# Side-chain swaps in a minibinder against a Tubby-like domain

The surface covered by this binder was mainly one face of a target helix, charged at one end and hydrophobic toward the other, together with nearby loops. The target was a Tubby C-terminal-like domain-containing protein from Asteraceae, and the binder was a 72-residue design with two helices.

Target: MGQQTSNEASVIGHQFVAPYPIDIIVESNSKGKFVVTDTENKLMLKVKPCDSTFHHQRLLLSADDKPILMLRDKILSSHTRWNAFWGKSTSNSDLAFSTKTPSIIQFRKSLHVFLADKTSSKGVCDFKIKGSWSKKNCTIYMGDSSTIIAQMHKMQKSKKVKSAKGKFMVTISKNADYAFVIALIAIVHAMKSTEDEYAEQIIASVGQVVVATV

Starting binder: GRRDDDDDDDDADEELEDRREELLDEFIEDLLEFLARNAGNTDLGAIEAQILRMALDFHERVARAEAAAAAQ

Modelled complex:
Amino acid sequence: MGQQTSNEASVIGHQFVAPYPIDIIVESNSKGKFVVTDTENKLMLKVKPCDSTFHHQRLLLSADDKPILMLRDKILSSHTRWNAFWGKSTSNSDLAFSTKTPSIIQFRKSLHVFLADKTSSKGVCDFKIKGSWSKKNCTIYMGDSSTIIAQMHKMQKSKKVKSAKGKFMVTISKNADYAFVIALIAIVHAMKSTEDEYAEQIIASVGQVVVATV
Amino acid sequence: GRRDDDDDDDDADEELEDRREELLDEFIEDLLEFLARNAGNTDLGAIEAQILRMALDFHERVARAEAAAAAQ
Repeated sequence: MGQQTSNEASVIGHQFVAPYPIDIIVESNSKGKFVVTDTENKLMLKVKPCDSTFHHQRLLLSADDKPILMLRDKILSSHTRWNAFWGKSTSNSDLAFSTKTPSIIQFRKSLHVFLADKTSSKGVCDFKIKGSWSKKNCTIYMGDSSTIIAQMHKMQKSKKVKSAKGKFMVTISKNADYAFVIALIAIVHAMKSTEDEYAEQIIASVGQVVVATV
Repeated sequence: GRRDDDDDDDDADEELEDRREELLDEFIEDLLEFLARNAGNTDLGAIEAQILRMALDFHERVARAEAAAAAQ
């Protein structure tokens, strides 16, 4: 019987799966760059923004800068959708997984994940993300269960951590794929960043009127 | 201790930034829900007026948060 094959928690690769829970630290900026380390500050993963003319895109990289996944939005969709492709590809034949919101309205309350190699064609998602980027409380669940594979936490100030700005921690359950988790969190950030950009433009135009009338 | 005096200003600034982010999230949620409810509405003046009211409410809430932080 397949000893390593019976541990089918990997989504991206077995090298990203540990048989015990791990904590990882993410430092992010507003443009979607992530630097991902363990608790001893050892580099594990990176995410780089790589938008094209028509698409928002993020590239997930190994610590030695090998491309793992291209994360790319799908324009002109009835649901907000992001797809992940192997390597630097954007071809549908290289699709690793897709995500979408449950409705055309972006409620930012849940994100559904569909693995490309599964027959989940009846709308049952393989994973679900709940929570919000702003509160740093996103939680990743297996299917429609209450089983948590990852939990985002806000960094707390302490004697060892003087500044938490731009940083958060992710607790990865045992047998969960941390590259997959980081890819999902990068998608959540990218969706939030796009919404913020449009809202700020509206708010800024009104803010000029308010300042002028006071 | 008292070794964290410089942390007090950073904590207040960070809390104000967090509060603004929460207010922005509320504005976005309200805006998207309003637009969905009004997808077939042809009264463009009423739609624009409501969006203006929502944006003005956002500015007022940020101003209140800033005033509260300054009073600390």

All structures and binding changes here came from computation, not measurement. Each variant was compared with its parent, the best design up to then. Residues numbered above 100 belong to the target, and the rest to the binder.

## Arg20Glu and Glu29Lys

The first variant changed arginine 20 to glutamate and glutamate 29 to lysine, and predicted affinity worsened sharply. On the first helix, Arg20 had formed a salt bridge with Glu200, while Glu29 only grazed Arg108. The variant could not be placed reliably, but setting one acid against another was a plausible cause.

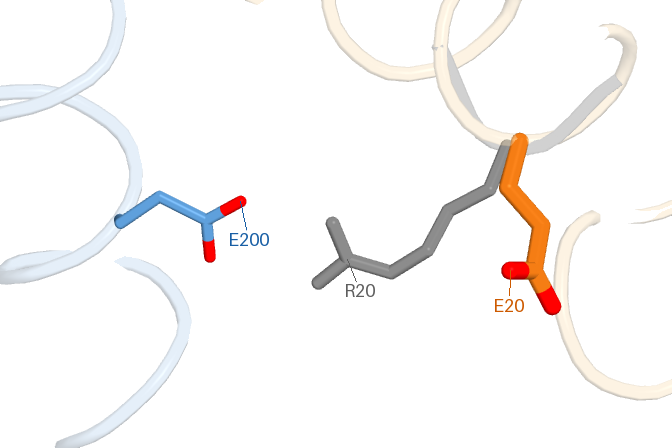
Arginine 20 to glutamate beside Glu200, laid onto the parent's pose, with the old side chain gray, the new one orange and target residues blue. The close-ups each come from a single predicted structure, whose polar contacts are dashed; the description keeps to bonds found in a majority of the models.

## Glu17Asp and Leu32Lys

With glutamate 17 to aspartate and leucine 32 to lysine, affinity was expected to fall steeply. Both sat on the first helix, where Glu17 had paired with Lys165 and Leu32 had rested against Gln106. No dependable pose emerged to explain the loss.

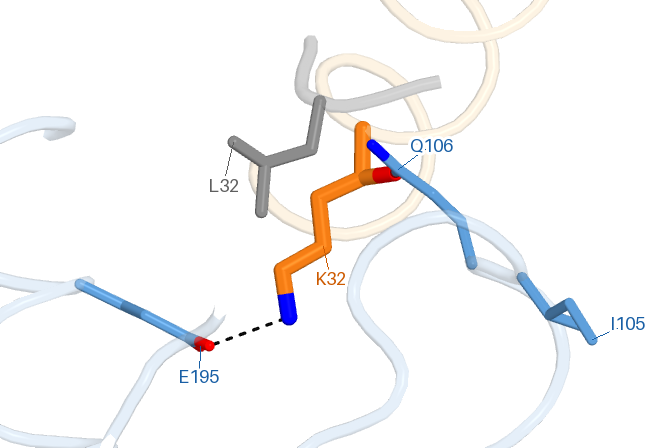
Leucine 32 to lysine, with Ile105, Gln106 and Glu195.

## Asp7Pro and Ile28Leu

The variant with aspartate 7 to proline and isoleucine 28 to leucine was predicted to bind less avidly than the parent. Asp7 had merely brushed Lys162, whereas Ile28 had nestled among Arg108, Glu195, Asp196 and Ala199. The new pose was uncertain. Leucine's different branching may have fitted poorly, or proline may have disturbed the start of the first helix.

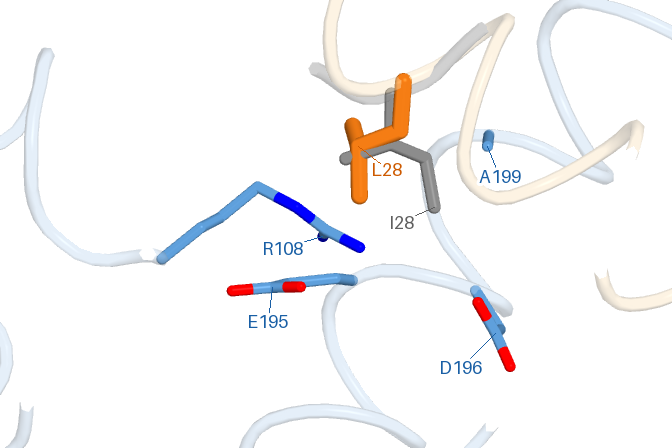
Isoleucine 28 to leucine among Arg108, Glu195, Asp196 and Ala199.

## Asp25Arg and Leu32Asp

For modelled binding, aspartate 25 to arginine with leucine 32 to aspartate was highly detrimental. Although close to the like-charged Asp196, Asp25 had made salt bridges to Arg108 and Lys192 and a hydrogen bond to Ser134. Arginine would probably repel those basic partners, and Asp32 gave up the leucine that had met Gln106. No reliable pose was found.

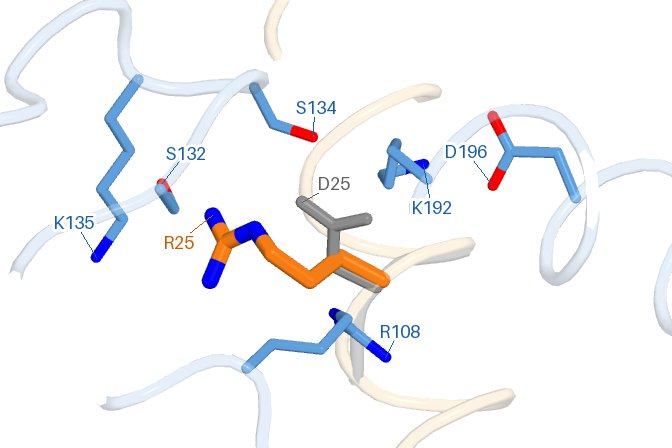
Aspartate 25 to arginine on the parent's pose, near Arg108, Ser134, Lys192 and Asp196.

## Arg3Trp and Asp18Gln

I'd call arginine 3 to tryptophan with aspartate 18 to glutamine neutral for predicted binding. Position 3, in the N-terminal loop, had no lasting target contact either way, and Gln18 on the first helix gained only a glancing one with Lys154.

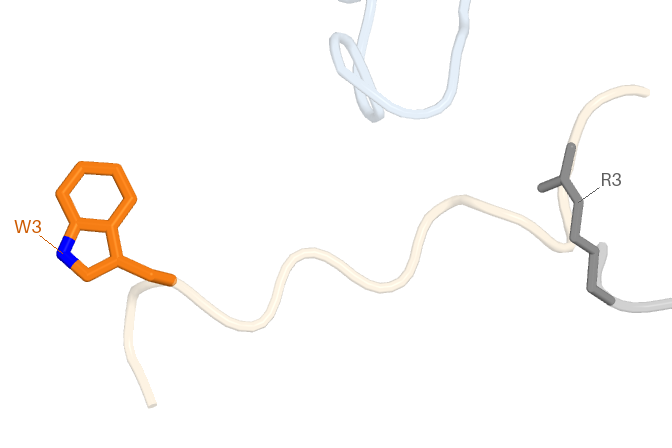
Arginine 3 to tryptophan, with the parent laid onto the new pose and no target residue close enough to draw.

## Ile28Leu and His59Gln

Next came isoleucine 28 to leucine with histidine 59 to glutamine, and computed affinity worsened greatly. His59, on the second helix, had lain against Ile203 and Gly207 and hydrogen-bonded to their backbone. The variant had no trustworthy pose. Leu28 had now featured in two losses, which cast suspicion on it without isolating it.

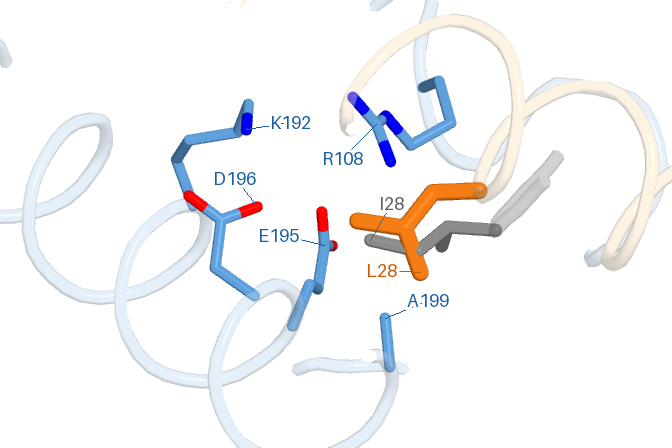
Isoleucine 28 to leucine, with Arg108, Lys192, Glu195, Asp196 and Ala199.

## Glu21Ile and Leu24Asp

Given glutamate 21 to isoleucine and leucine 24 to aspartate, the binder's affinity was predicted to drop a long way. Glu21 had only skimmed Ser134 and Lys136, but Leu24 had packed against Asp196 and Glu200. The pose became unreliable, perhaps because aspartate removed that packing and brought negative charge up against both acids.

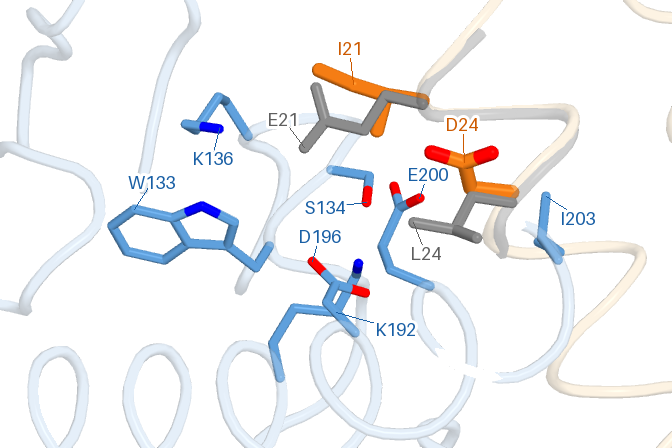
Leucine 24 to aspartate and glutamate 21 to isoleucine on the parent's pose, near Ser134, Lys136, Asp196 and Glu200.

## Ala12Lys, Phe58Tyr and His59Lys

A variant with alanine 12 to lysine, phenylalanine 58 to tyrosine and histidine 59 to lysine was expected to bind less tightly than the parent. Position 12 stayed clear of the target. Tyr58 and Lys59 still leaned on Ile203, but the histidine's backbone hydrogen bonds and Gly207 contact were gone. The distant Glu17–Lys165 and Arg20–Glu200 salt bridges also disappeared, so the cost may have been spread across the interface.

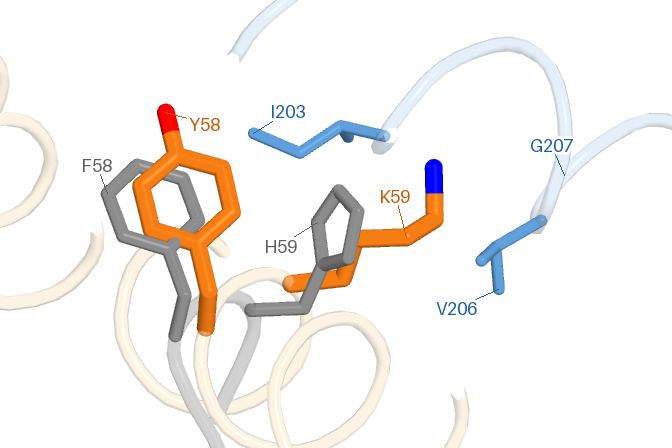
Histidine 59 to lysine and phenylalanine 58 to tyrosine beside Ile203, Val206 and Gly207.

## Ala12Arg and Ala69Ile

As far as predicted binding went, alanine 12 to arginine with alanine 69 to isoleucine was beneficial, and this variant became the parent. Neither position, one on each helix, steadily touched the target before or after, so the contacts left the gain unexplained.

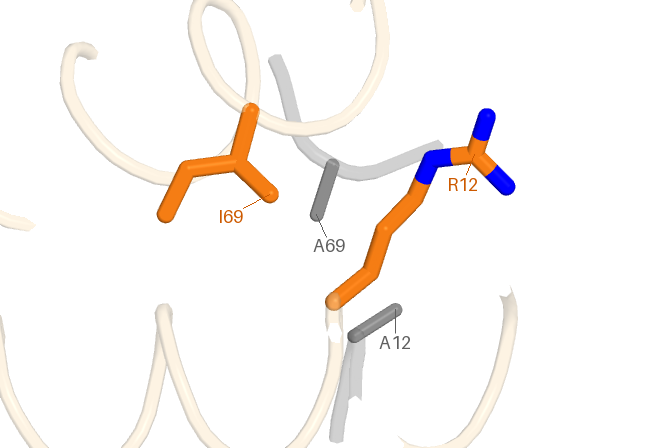
Alanine 12 to arginine and alanine 69 to isoleucine, with no target residue near enough to draw.

## Glu21Gln and Leu32Lys

I'd count glutamate 21 to glutamine with leucine 32 to lysine a winner for modelled binding, and both swaps were kept. Glu21 had rested on Ser134, whereas Gln21 hydrogen-bonded to Ser134 and Asp196, its amide offering a donor that a carboxylate lacks. Position 32, which in this parent lay against Phe107 and Arg108, traded that packing for a salt bridge with Glu195. Glu33 also settled against Phe107. Lys32 had earlier been part of a large loss, so its value apparently depended on the accompanying sequence.

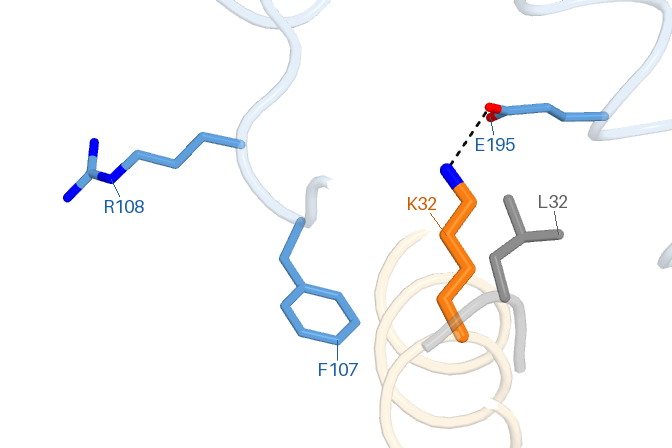
Leucine 32 to lysine, with Phe107, Arg108 and Glu195.

## Glu29Asp, Leu52Ala and Glu66Lys

With glutamate 29 to aspartate, leucine 52 to alanine and glutamate 66 to lysine, computed affinity improved, and all three were carried forward. Glu29 had grazed Phe107 and Lys109, and Asp29 grazed only Lys109. On the second helix, Ala52 loosened the leucine's contact with Val206, while position 66 stayed off the interface. These contacts did not account for the gain.

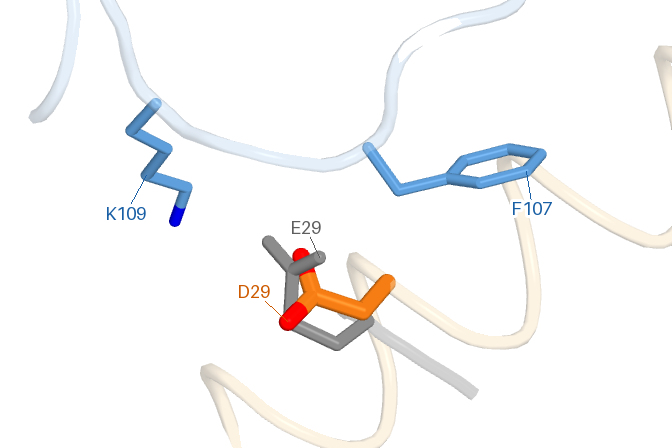
Glutamate 29 to aspartate near Phe107 and Lys109.

## Leu24Glu, Phe27Leu and Lys32Met

Carrying leucine 24 to glutamate, phenylalanine 27 to leucine and lysine 32 to methionine, the binder was expected to lose much of its affinity. No convincing pose remained, and each swap offered a possible reason. Glu24 put an acid by Asp196 and Glu200, Leu27 removed the ring that had covered Ala199 and Ile203, and Met32 could not form the salt bridge with Glu195.

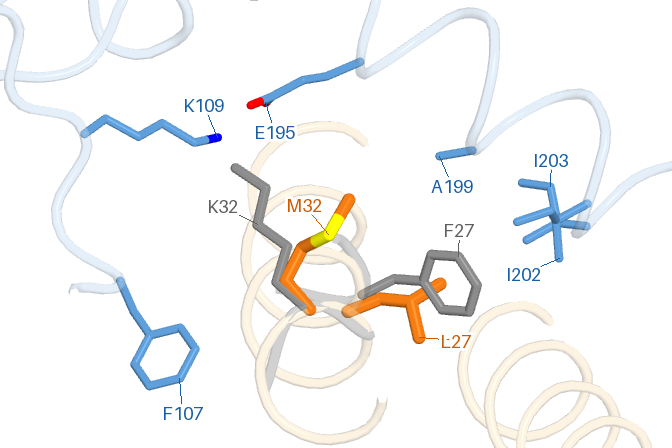
Lysine 32 to methionine and phenylalanine 27 to leucine on the parent's pose, near Glu195, Ala199 and Ile203.

## Glu14Met and His59Pro

The variant with glutamate 14 to methionine and histidine 59 to proline was predicted to bind about as avidly as the parent. Glu14, on the first helix, had no steady partner by then, and Met14 just reached Lys165. Pro59 lost the backbone hydrogen bonds and kept only slight contact with Ile203. That was surprising for a helix-breaking residue, and suggested that losing His59 need not explain the earlier declines.

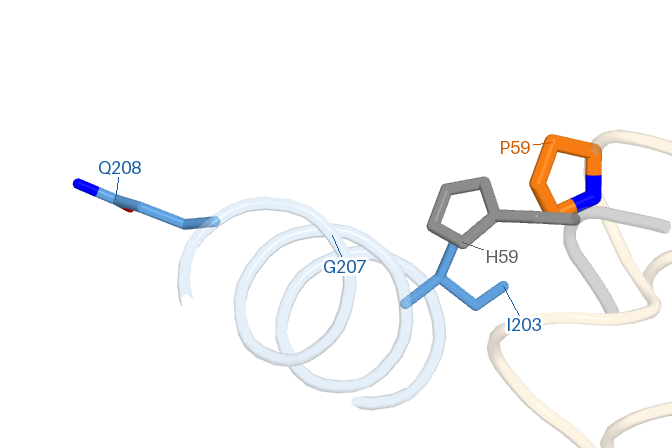
Histidine 59 to proline beside Ile203, Gly207 and Gln208.

## Glu17Asp and Glu33Leu

For computed binding, glutamate 17 to aspartate with glutamate 33 to leucine was neutral. Neither first-helix glutamate had a stable contact in this parent. Asp17 brushed Lys165, Leu33 found no partner, and Leu56 lost its packing against Val210.

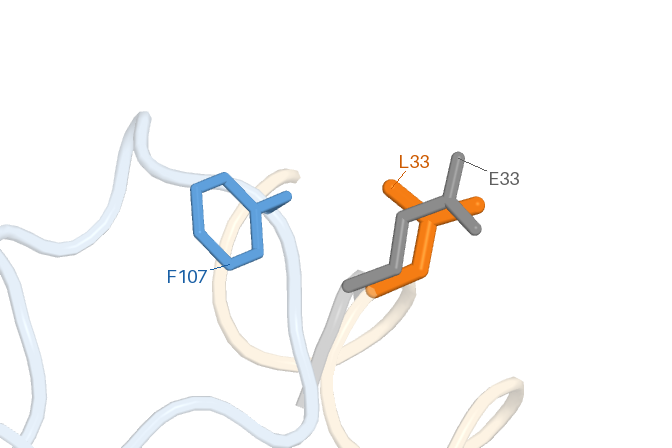
Glutamate 33 to leucine, with Phe107.

## Gln21Tyr and Leu24Tyr

I'd rate glutamine 21 to tyrosine with leucine 24 to tyrosine a heavy loser for predicted binding. Gln21 had hydrogen-bonded to Asp196, and Leu24 had fitted against Asp196 and Glu200. The rings may have been too bulky there, though without a credible pose that remained a guess.

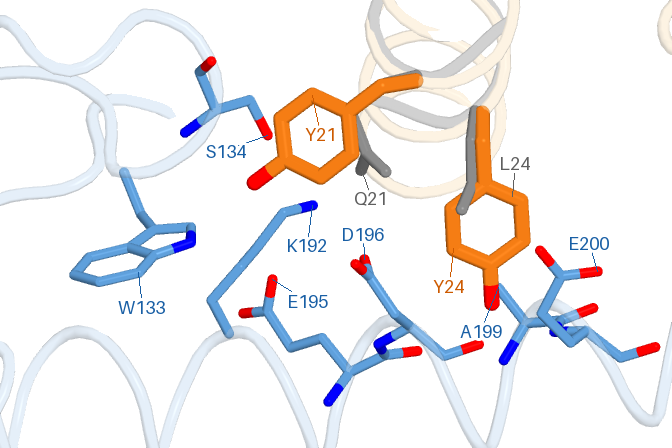
Leucine 24 and glutamine 21 to tyrosine on the parent's pose, near Ser134, Asp196 and Glu200.

## Asp10Glu, Glu33Ile and Glu48Met

With aspartate 10 to glutamate, glutamate 33 to isoleucine and glutamate 48 to methionine, modelled affinity was maintained. Positions 10 and 48, on the first and second helices, stayed clear of the target. Ile33 gained packing against Phe107 with no evident benefit, and the parent was retained.

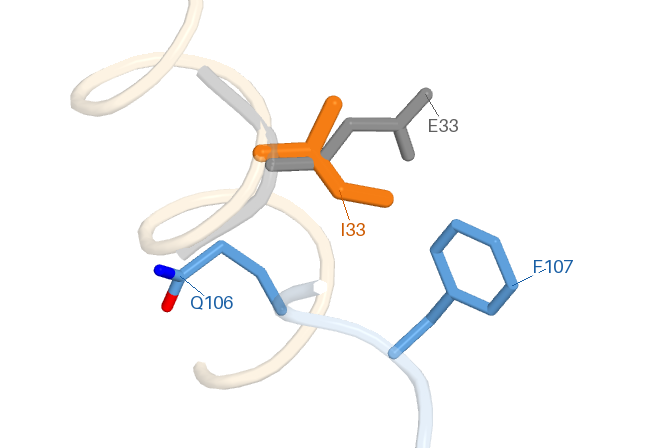
Glutamate 33 to isoleucine beside Gln106 and Phe107.

## The resulting binder

The best design combined Arg12, Gln21, Asp29, Lys32, Ala52, Lys66 and Ile69. It was predicted to bind far better than the start, with a confidently modelled interface.

Final binder: GRRDDDDDDDDRDEELEDRRQELLDEFIDDLKEFLARNAGNTDLGAIEAQIARMALDFHERVARAKAAIAAQ

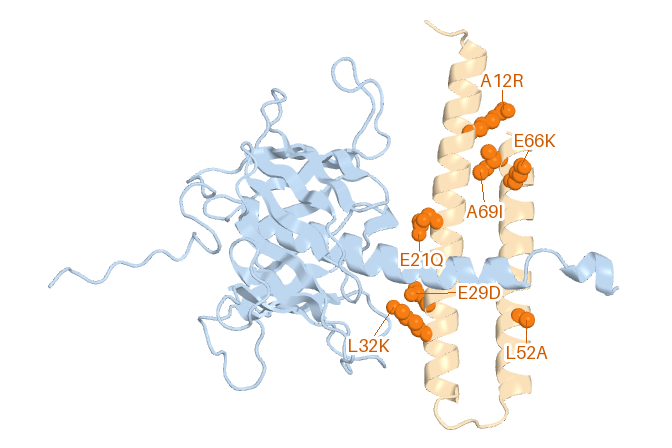
The final complex, with the target pale blue, the binder pale orange and side chains that differ from the start as orange spheres.

## What this target wants

On the first helix, the predictions favored a hydrophobic strip of Leu24 against Asp196 and Glu200, Phe27 over Ala199 and Ile203, and Ile28 against Glu195 and Ala199. Around it they favored complementary polar groups: Arg20 for Glu200, Gln21 for Asp196, Asp25 for Lys192 and Ser134, and, in the later background, Lys32 for Glu195.

The second helix covered the hydrophobic end, with Ala55 on Val206, Leu56 on Val210 and Phe58 on Ile203. His59 added backbone hydrogen bonds but appeared replaceable, and position 52 did not need a large side chain.

The predictions argued against reversing the charge at 20 or 25, putting an acid or tyrosine at 24, and using leucine at 27 or 28. Every swap came in combination, so these preferences remain inferences about individual positions.